# Mutating a minibinder against hydroxyacylglutathione hydrolase

The surface covered by this binder is a mostly helical patch in the C-terminal part of hydroxyacylglutathione hydrolase from *Idiomarina loihiensis*. It mixes hydrophobic side chains with polar and charged ones.

Target sequence: MRVHAIEAFDDNYIWAIETNDKDKVIIVDPGEAQPVQQWLEQNSKSIETILVTHHHYDHTGGIAELIEQSPCPVIGPENPEIKTLTKTVTEGDELTVGGIQWQVLTTPGHTLDHISFYTPGFLFCGDTLFSGGCGRMFEGTPEQFTQSLLKLRKLPGETRVFCAHEYTQANVNFALKVEPENAVLQSYAEKVRMLREQEQITLPSTLQLELAINPFLRFDQKSVIAAANKHAESVKNSPEDVFYTIRQWKDNA

Starting minibinder, 90 residues: SELSEKNKKILLEIINELREIFKEIMKSDDEDSRNFGLTMNLGADQLEVPFVRSDKEFTLESIDEIIKMTDEFFKKFEKELIKFLKKALQ

Folding the sequences together gives this model.
Amino acid sequence: MRVHAIEAFDDNYIWAIETNDKDKVIIVDPGEAQPVQQWLEQNSKSIETILVTHHHYDHTGGIAELIEQSPCPVIGPENPEIKTLTKTVTEGDELTVGGIQWQVLTTPGHTLDHISFYTPGFLFCGDTLFSGGCGRMFEGTPEQFTQSLLKLRKLPGETRVFCAHEYTQANVNFALKVEPENAVLQSYAEKVRMLREQEQITLPSTLQLELAINPFLRFDQKSVIAAANKHAESVKNSPEDVFYTIRQWKDNA
Amino acid sequence: SELSEKNKKILLEIINELREIFKEIMKSDDEDSRNFGLTMNLGADQLEVPFVRSDKEFTLESIDEIIKMTDEFFKKFEKELIKFLKKALQ
């Protein structure tokens, strides 16, 4: 299964997924129509289905224009702000699109409506999980976000992580403040720096990598707990408290 | 060009073979082995970065940079391998 990055806005990724029909692709989170239309023309493709992770405009803003030109199913979470949906899905739903069997995972935290799409080897997690980071907590609670991240953490380590933003350099720079002695993180930071200096994308990552470097998946590691406790000048032991401390630390950094 | 397309292809094949070795190490049941494999696989990825800018010619400065990166990679490999062996033999 081949996946292509379509850059949109300043730092968004719209993902184009090849299907069992070589002329058609699945489009994930098309916040902007024009980059998608240009990519489709250049590659002689059409849209089979649009998948939506959550309601934010930079993930949905291009849908109306795209489906006006070429009607297709629009599948996402139940939310009245996503007026273009043709089908809603939630936790435990399975769907077959493009000859691919998808598992739907609810992943609230960044927003309450947030879902992620999984098939073996591939995770499309929108703004829940980034490389080296996680989304800002706009609507959810620390408990909800922690449970969402634990759900994703259980997926196989070889799973490629296709998140929606090119935040990796900033995320890794913060992660180094949390775990400055983490050797895998130091090596990843160097790779990311080199890629970004040449304006190259850093995605996808893998869950195995994220488990080794991402403080928002490492909230049960002694080093991350110690860093959180030092920063808060208090004792934090629960996963939710460590996660929230790290999230607030990054928000105020 | 300071690096022919044939030599570029050979170097990329070598980098890919190193990456495949480290990917096998990353499948280990042992966390230290997995982290060693991850560290070195990321190092191999760094060696590839100059070649991903497909339409730029290589200059004498870029060849010197590639040589320096290769030297640093193998110095890091030696350091990490020794560290891994010391832990594995205890």
């Amino acid at each position: 299964m081949r996946v292509h990055a379509i850059e949109a806005f300043d730092d968004n990724y719209i993902w184009a997924i090849e299907t069992n029909d070589k002329d058609k692709v699945i489009i994930v989170d098309p916040g902007e129509a024009q980059p998608v239309q240009q990519w489709l023309e250049q590659n002689s493709k059409s849209i089979e289905t649009i998948l939506v992770t959550h309601h934010h405009y930079d993930h949905t803003g291009g849908i109306a224009e795209l489906i006006e030109q070429s009607p297709c199913p629009v599948i996402g979470p139940e939310n009245p702000e996503i007026k273009t949906l043709t089908k809603t899905v939630t936790e435990g739903d399975e769907l077959t699109v493009g000859g691919i069997q998808w598992q739907v995972l609810t992943t609230p935290g960044h927003t309450l409506d947030h879902i992620s799409f999984y098939t073996p080897g591939f995770l499309f997690c929108g703004d829940t999980l980034f490389s080296g980071g996680c989304g800002r907590m706009f609507e959810g609670t620390p408990e909800q976000f922690t449970q969402s991240l634990l759900k994703l953490r259980k997926l196989p380590g070889e799973t490629r992580v296709f998140c929606a933003h090119e935040y990796t350099q900033a995320n890794v720079n913060f992660a180094l403040k949390v775990e400055p002695e983490n050797a895998v993180l130091q090596s990843y930071a160097e790779k990311v720096r080199m890629l970004r200096e040449q304006e190259q994308i850093t995605l996808p990552s893998t869950l195995q990598l994220e488990l080794a470097i991402n403080p928002f998946l490492r909230f049960d590691q002694k080093s991350v707990i110690a860093a959180a406790n030092k920063h808060a000048e208090s004792v934090k032991n629960s996963p939710e408290d460590v996660f929230y401390t790290i999230r607030q630390w990054k928000d105020n950094a | 060009s300071e690096l022919s397309e044939k030599n570029k292809k050979i170097l990329l094949e070598i980098i890919n073979e190193l990456r495949e070795i480290f990917k096998e190490i990353m499948k280990s049941d042992d966390e230290d082995s997995r982290n060693f494999g991850l560290t070195m696989n990321l190092g191999a990825d760094q060696l590839e970065v100059p070649f991903v800018r497909s339409d730029k010619e290589f200059t004498l400065e870029s060849i010197d940079e590639i040589i320096k990166m290769t030297d640093e990679f193998f110095k890091k490999f030696e350091k990490e391998l020794i560290k891994f062996l010391k832990k594995a033999l205890q």

Every structure and every effect on binding described here came from computational prediction, and none was measured.

In the starting design, the binder's second helix supplied most of the contacts, with additions from the first and third. Each round mutated the reference, meaning the best design so far, and was compared with it.

## Round 1: Asn35 to Phe

Binder Asn35, in the second helix, rested against target Val184. The prediction for Asn35 to Phe was greatly impaired binding.

The variant could not be placed reliably on the target, so its contacts offered no explanation. Possibly the aromatic ring was too bulky for a site that had held a small amide. The starting design remained the reference.

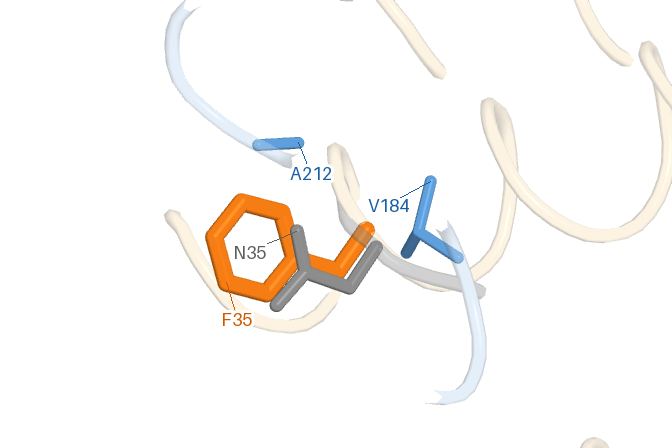
Asn35 to Phe near target Val184 and Ala212, with the old side chain gray, the new one orange and target residues blue. Here and below, any dashes link polar atoms that lie close in one sampled model; some don't hold up in repeat predictions, and the text doesn't count them.

## Round 2: Asp45 to Ala

Binder Asp45, also in the second helix, lay against target Lys191 and formed a salt bridge with it. The Ala variant was predicted to bind far worse.

No dependable arrangement of the complex emerged. Alanine has no charge and little reach, so loss of the pairing with lysine was a likely cause. The mutation was dropped.

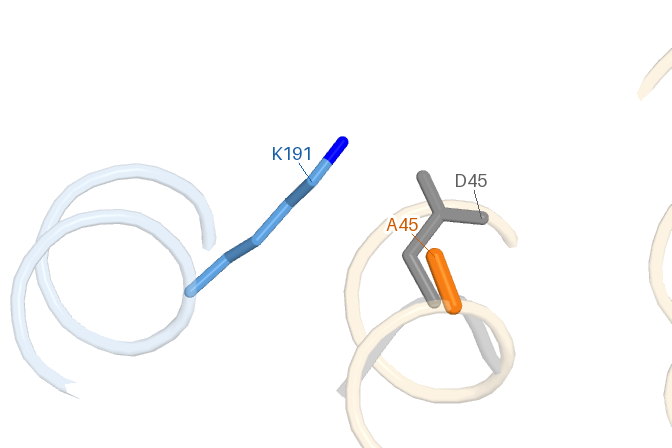
Asp45 to Ala beside target Lys191, with the variant laid onto the earlier design's pose.

## Round 3: Leu42 to Phe

Binder Leu42 sat midway along the second helix, among target Ser187, Tyr188 and Leu209. Computed affinity after the change to Phe turned out much lower.

The binding geometry was again uncertain. Both residues are hydrophobic, which suggested a problem of size or shape: a rigid, flat ring may not fit where a branched chain does. Leu42 stayed.

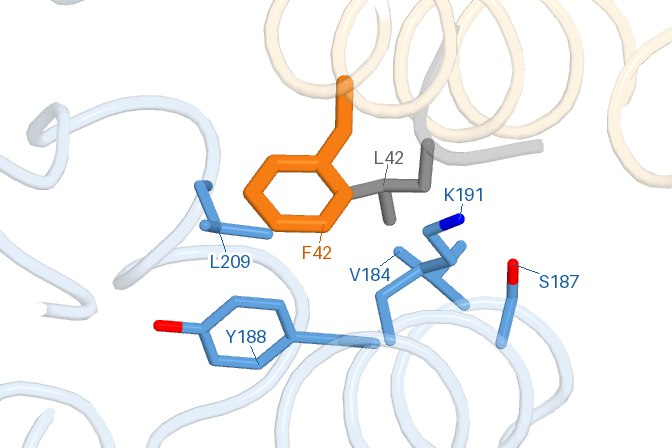
Leu42 to Phe among target Val184, Ser187, Tyr188, Lys191 and Leu209.

## Round 4: Leu38 to Ile

One helical turn earlier, binder Leu38 touched target Val184 and Leu209. Given Ile here, the variant was expected to fall short of the reference in binding.

Ile38 kept Val184 but met target Gln208 in place of Leu209. Isoleucine has the same volume as leucine but branches closer to the backbone, and trading a hydrophobic partner for a polar one probably made the fit poorer. The reference did not change.

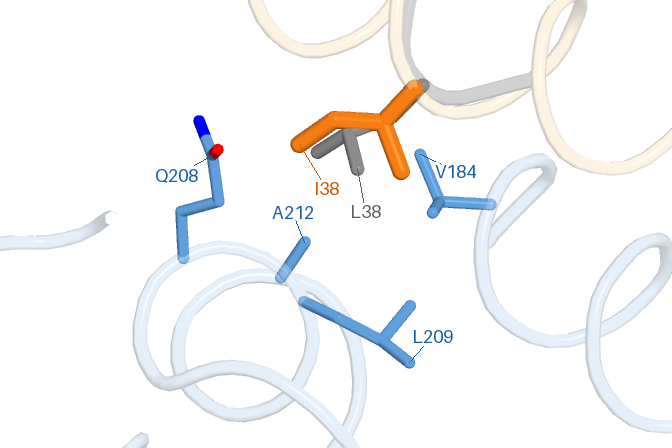
Leu38 to Ile with target Val184, Gln208, Leu209 and Ala212.

## Round 5: Val49 to Asn

Farther along the second helix, binder Val49 leaned on target Met194 and Leu195. Modelling of Val49 to Asn indicated impaired binding.

Asn49 exchanged those contacts for a hydrogen bond to target Gln198. Elsewhere, binder Met26 and Met69 lost their packing against target Gln208 and Met194, respectively, and binder Gln46 lost its hydrogen bond to the target Ser187 backbone. The new polar bond apparently could not repay the lost packing, and Val49 was retained.

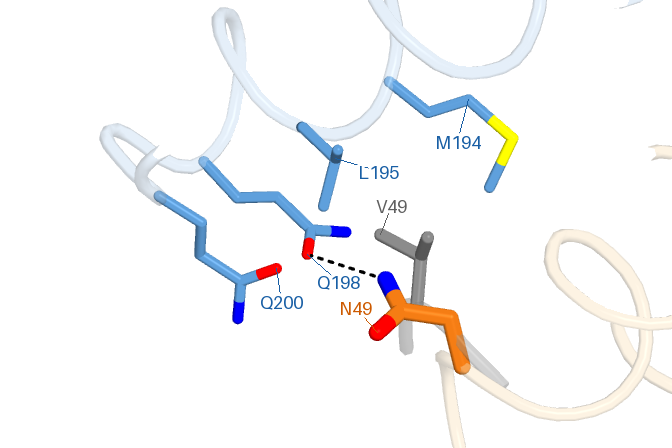
Val49 to Asn with target Met194, Leu195, Gln198 and Gln200.

## Round 6: Val52 to Ala

Binder Val52, late in the second helix, contacted Gln200 in a target loop. The Ala variant bound about equally well in the prediction.

The shorter side chain only grazed Gln200, suggesting that this peripheral contact contributed little. The mutation was not carried forward.

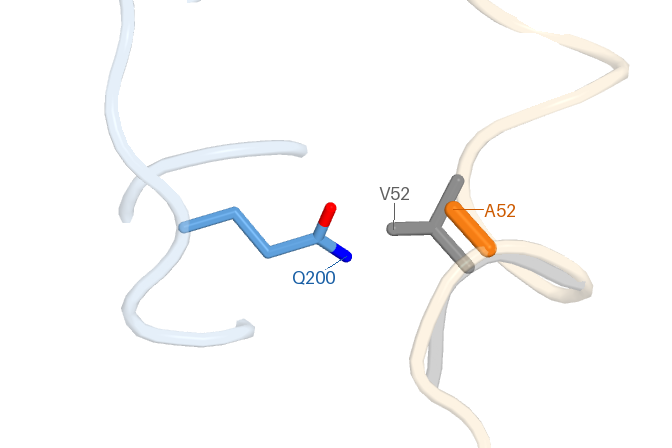
Val52 to Ala beside target Gln200.

## Round 7: Thr39 to Ile

Binder Thr39, in the second helix, made a hydrogen bond through its backbone to target Ser187. Predicted affinity following Thr39 to Ile came out higher.

Ile39 kept that bond and added packing against target Ala183 and Val184. Binder Lys76 also gained a salt bridge with target Glu190, while binder Val49 lost touch with target Met194. Isoleucine branches like threonine but is larger and nonpolar, so it probably covered these small hydrophobic residues better. This variant became the reference.

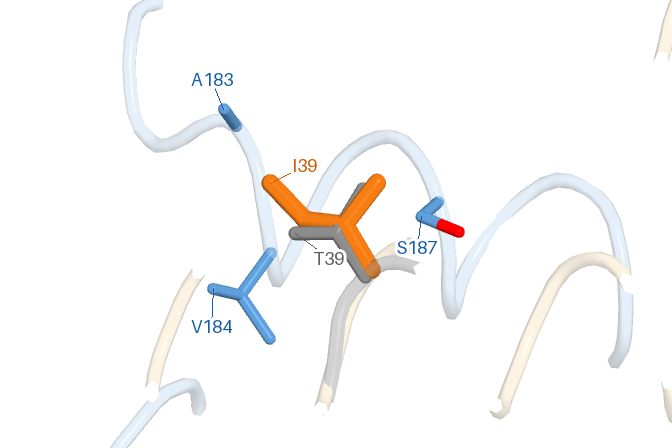
Thr39 to Ile with target Ala183, Val184 and Ser187.

## Round 8: Asn7 to Leu

Binder Asn7, in the first helix, had no consistent contact with the target. With Leu in its place, binding was expected to fall far below that of the reference.

The complex had no trustworthy geometry, and contacts did not explain the result. An effect on the binder's own fold was one possibility. Asn7 was kept.

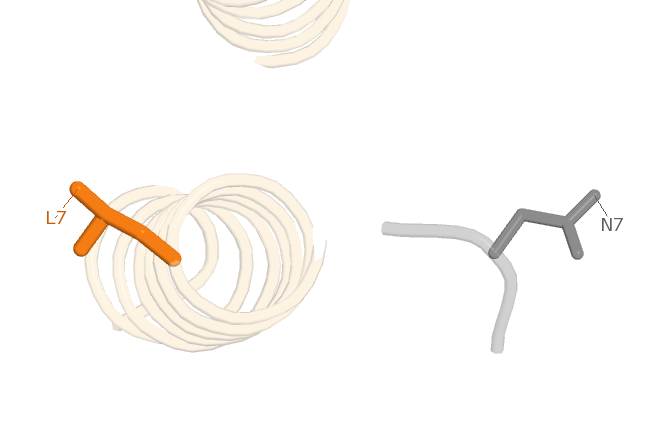
Asn7 to Leu, with the variant laid onto the earlier design's pose and no target residue close enough to draw.

## Round 9: Val49 to Leu

In the reference carrying Ile39, binder Val49 touched target Leu195. The calculation for Val49 to Leu showed essentially unaltered binding.

Leu49 reached target Met194 as well as Leu195, but binder Ile39 lost its backbone hydrogen bond to target Ser187. Together with the Asn result, this suggested that hydrophobic character mattered more at position 49 than exact size. The reference kept Val.

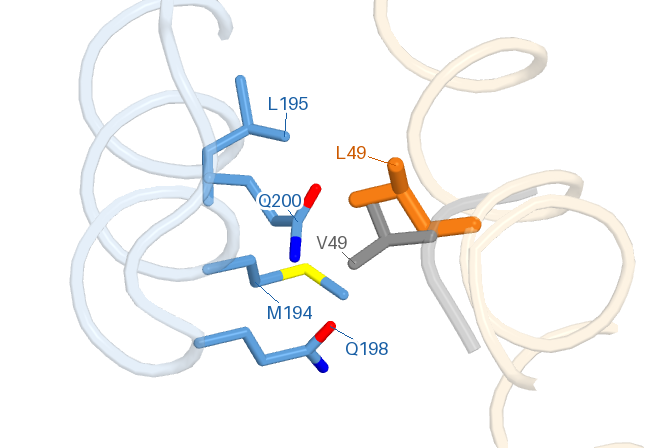
Val49 to Leu with target Met194, Leu195, Gln198 and Gln200.

## Round 10: Ile66 to Val

Binder Ile66, in the third helix, made no lasting contact with the target. The Val variant was predicted to bind about as well as the reference.

Val66 likewise stayed off the target. Binder Val49 regained target Met194 and formed a backbone hydrogen bond to target Gln200, so additional contacts did not guarantee a better prediction. The mutation was not adopted.

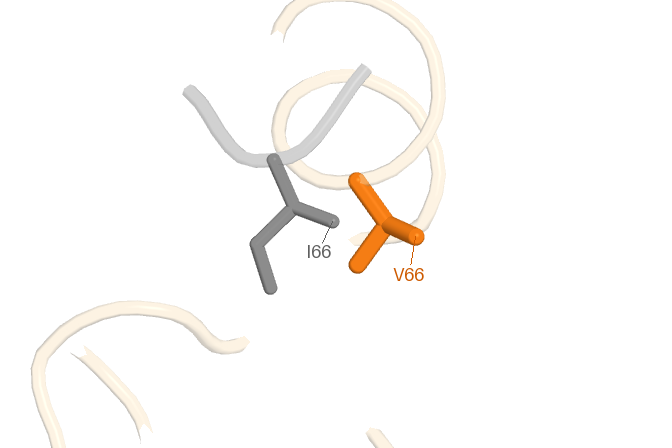
Ile66 to Val, with no target residue near enough to be shown.

## Round 11: Phe77 to Tyr

Binder Phe77, also in the third helix, had no persistent target partner. Modelled affinity after Phe77 to Tyr turned out much higher.

Tyr77 settled against target Ala183 and Ser187 and hydrogen bonded to the Ser187 backbone. Binder Gln46 gained a further hydrogen bond to Ser187, and binder Val49 gained packing with target Met194 and a backbone hydrogen bond to target Gln198. Binder Lys76 lost its salt bridge with target Glu190.

Tyrosine differs only by a hydroxyl, which plausibly anchored the ring to the target and helped seat the neighboring helix. The variant, carrying Ile39 and Tyr77, became the reference.

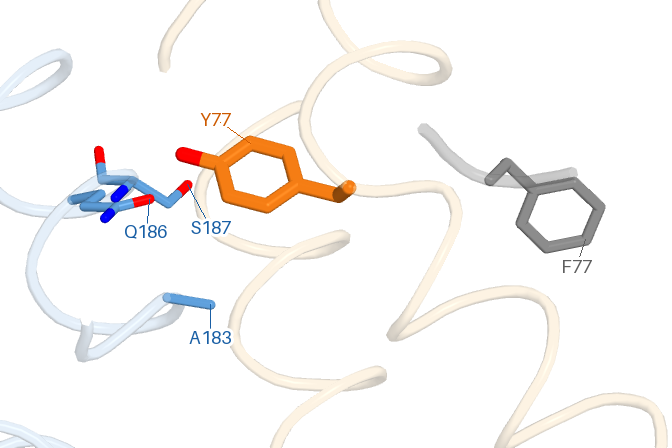
Phe77 to Tyr with target Ala183, Gln186 and Ser187, the old binder laid onto the new pose.

## Round 12: Leu42 to Tyr

Binder Leu42 still lay among target Ser187, Tyr188 and Leu209. Given Tyr at this position, the variant was expected to bind less well than the reference.

Tyr42 kept those partners and added target Lys191. Binder Ile39 and Tyr77 picked up target Ser187 and Gln186, respectively, but binder Leu38 lost target Leu209. As with Phe, the ring may have crowded a site better suited to leucine. The mutation was set aside.

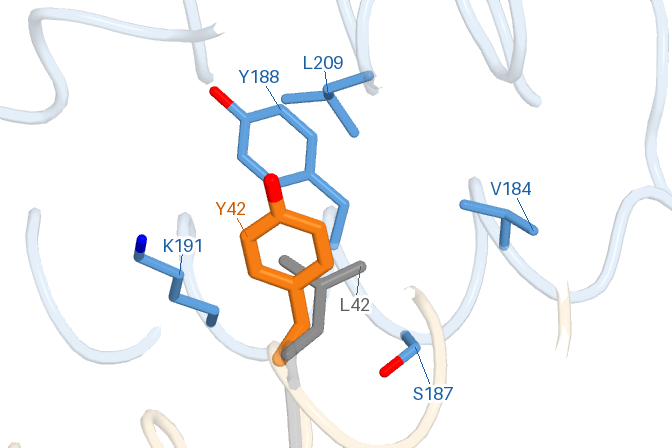
Leu42 to Tyr among target Val184, Ser187, Tyr188, Lys191 and Leu209.

## Round 13: Asp45 to Tyr

Binder Asp45 still held its salt bridge with target Lys191. The prediction for Asp45 to Tyr was weakened binding.

Tyr45 lay against the lysine without pairing with its charge. Binder Gln46 lost contact with Lys191 and binder Arg53 lost a backbone hydrogen bond to target Gln200, although binder Val49 and Tyr77 gained packing with target Gln198 and Gln186. Since both small and large neutral replacements fared worse, the negative charge probably mattered. Asp45 stayed.

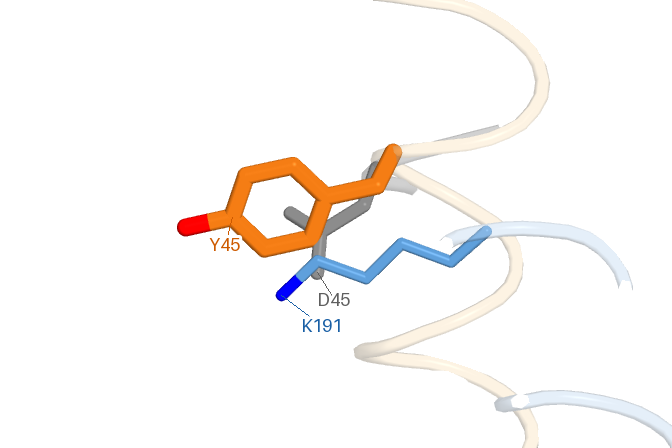
Asp45 to Tyr beside target Lys191.

## Round 14: Gln46 to Leu

Binder Gln46, in the second helix, hydrogen bonded to the backbone and side chain of target Ser187 and touched target Glu190, Lys191 and Met194. The Leu variant was computed to bind worse.

Leu46 preserved the packing but lost the hydrogen bonds. Binder Val49 lost its bond to target Gln198, and binder Arg53 lost packing and a backbone bond with target Gln200. New contacts from binder Ile39 to Ser187 and binder Lys76 to Glu190, including a salt bridge, apparently did not compensate for the missing amide. Gln46 was retained.

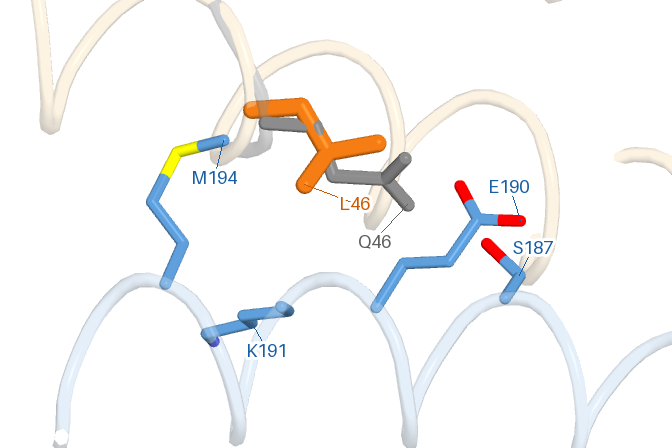
Gln46 to Leu with target Ser187, Glu190, Lys191 and Met194.

## The final design

The best design combined Thr39 to Ile with Phe77 to Tyr. It was predicted to bind far better than the start, with a confidently modelled interface.

Final sequence: SELSEKNKKILLEIINELREIFKEIMKSDDEDSRNFGLIMNLGADQLEVPFVRSDKEFTLESIDEIIKMTDEFFKKYEKELIKFLKKALQ

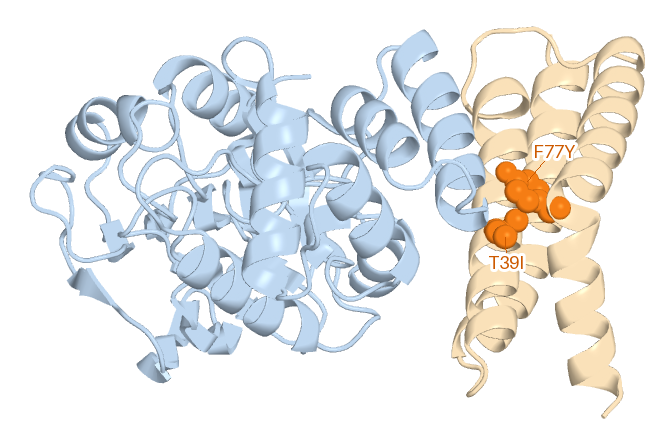
The whole final complex, with the target pale blue, the binder pale orange and the mutated side chains Ile39 and Tyr77 as orange spheres.

## What this target wants from a binder

The predictions favored an interface carried by the binder's second helix. Its aliphatic side chains Leu38, Ile39 and Leu42 covered the target patch formed by Ala183, Val184, Tyr188 and Leu209, while Val or Leu at binder position 49 suited target Met194 and Leu195.

They also favored specific polar partners: binder Asp45 for the charge of target Lys191, and the binder's Gln46 amide and third-helix Tyr77 hydroxyl for hydrogen bonds to target Ser187. Binder positions 52 and 66 tolerated the smaller side chains tried.

In the binder, the predictions argued against aromatic rings at 35 and 42, Ile at 38, neutral residues at 45, loss of the amide at 46 and polar Asn at 49. They also disfavored Leu at 7, even though that position lay away from the interface.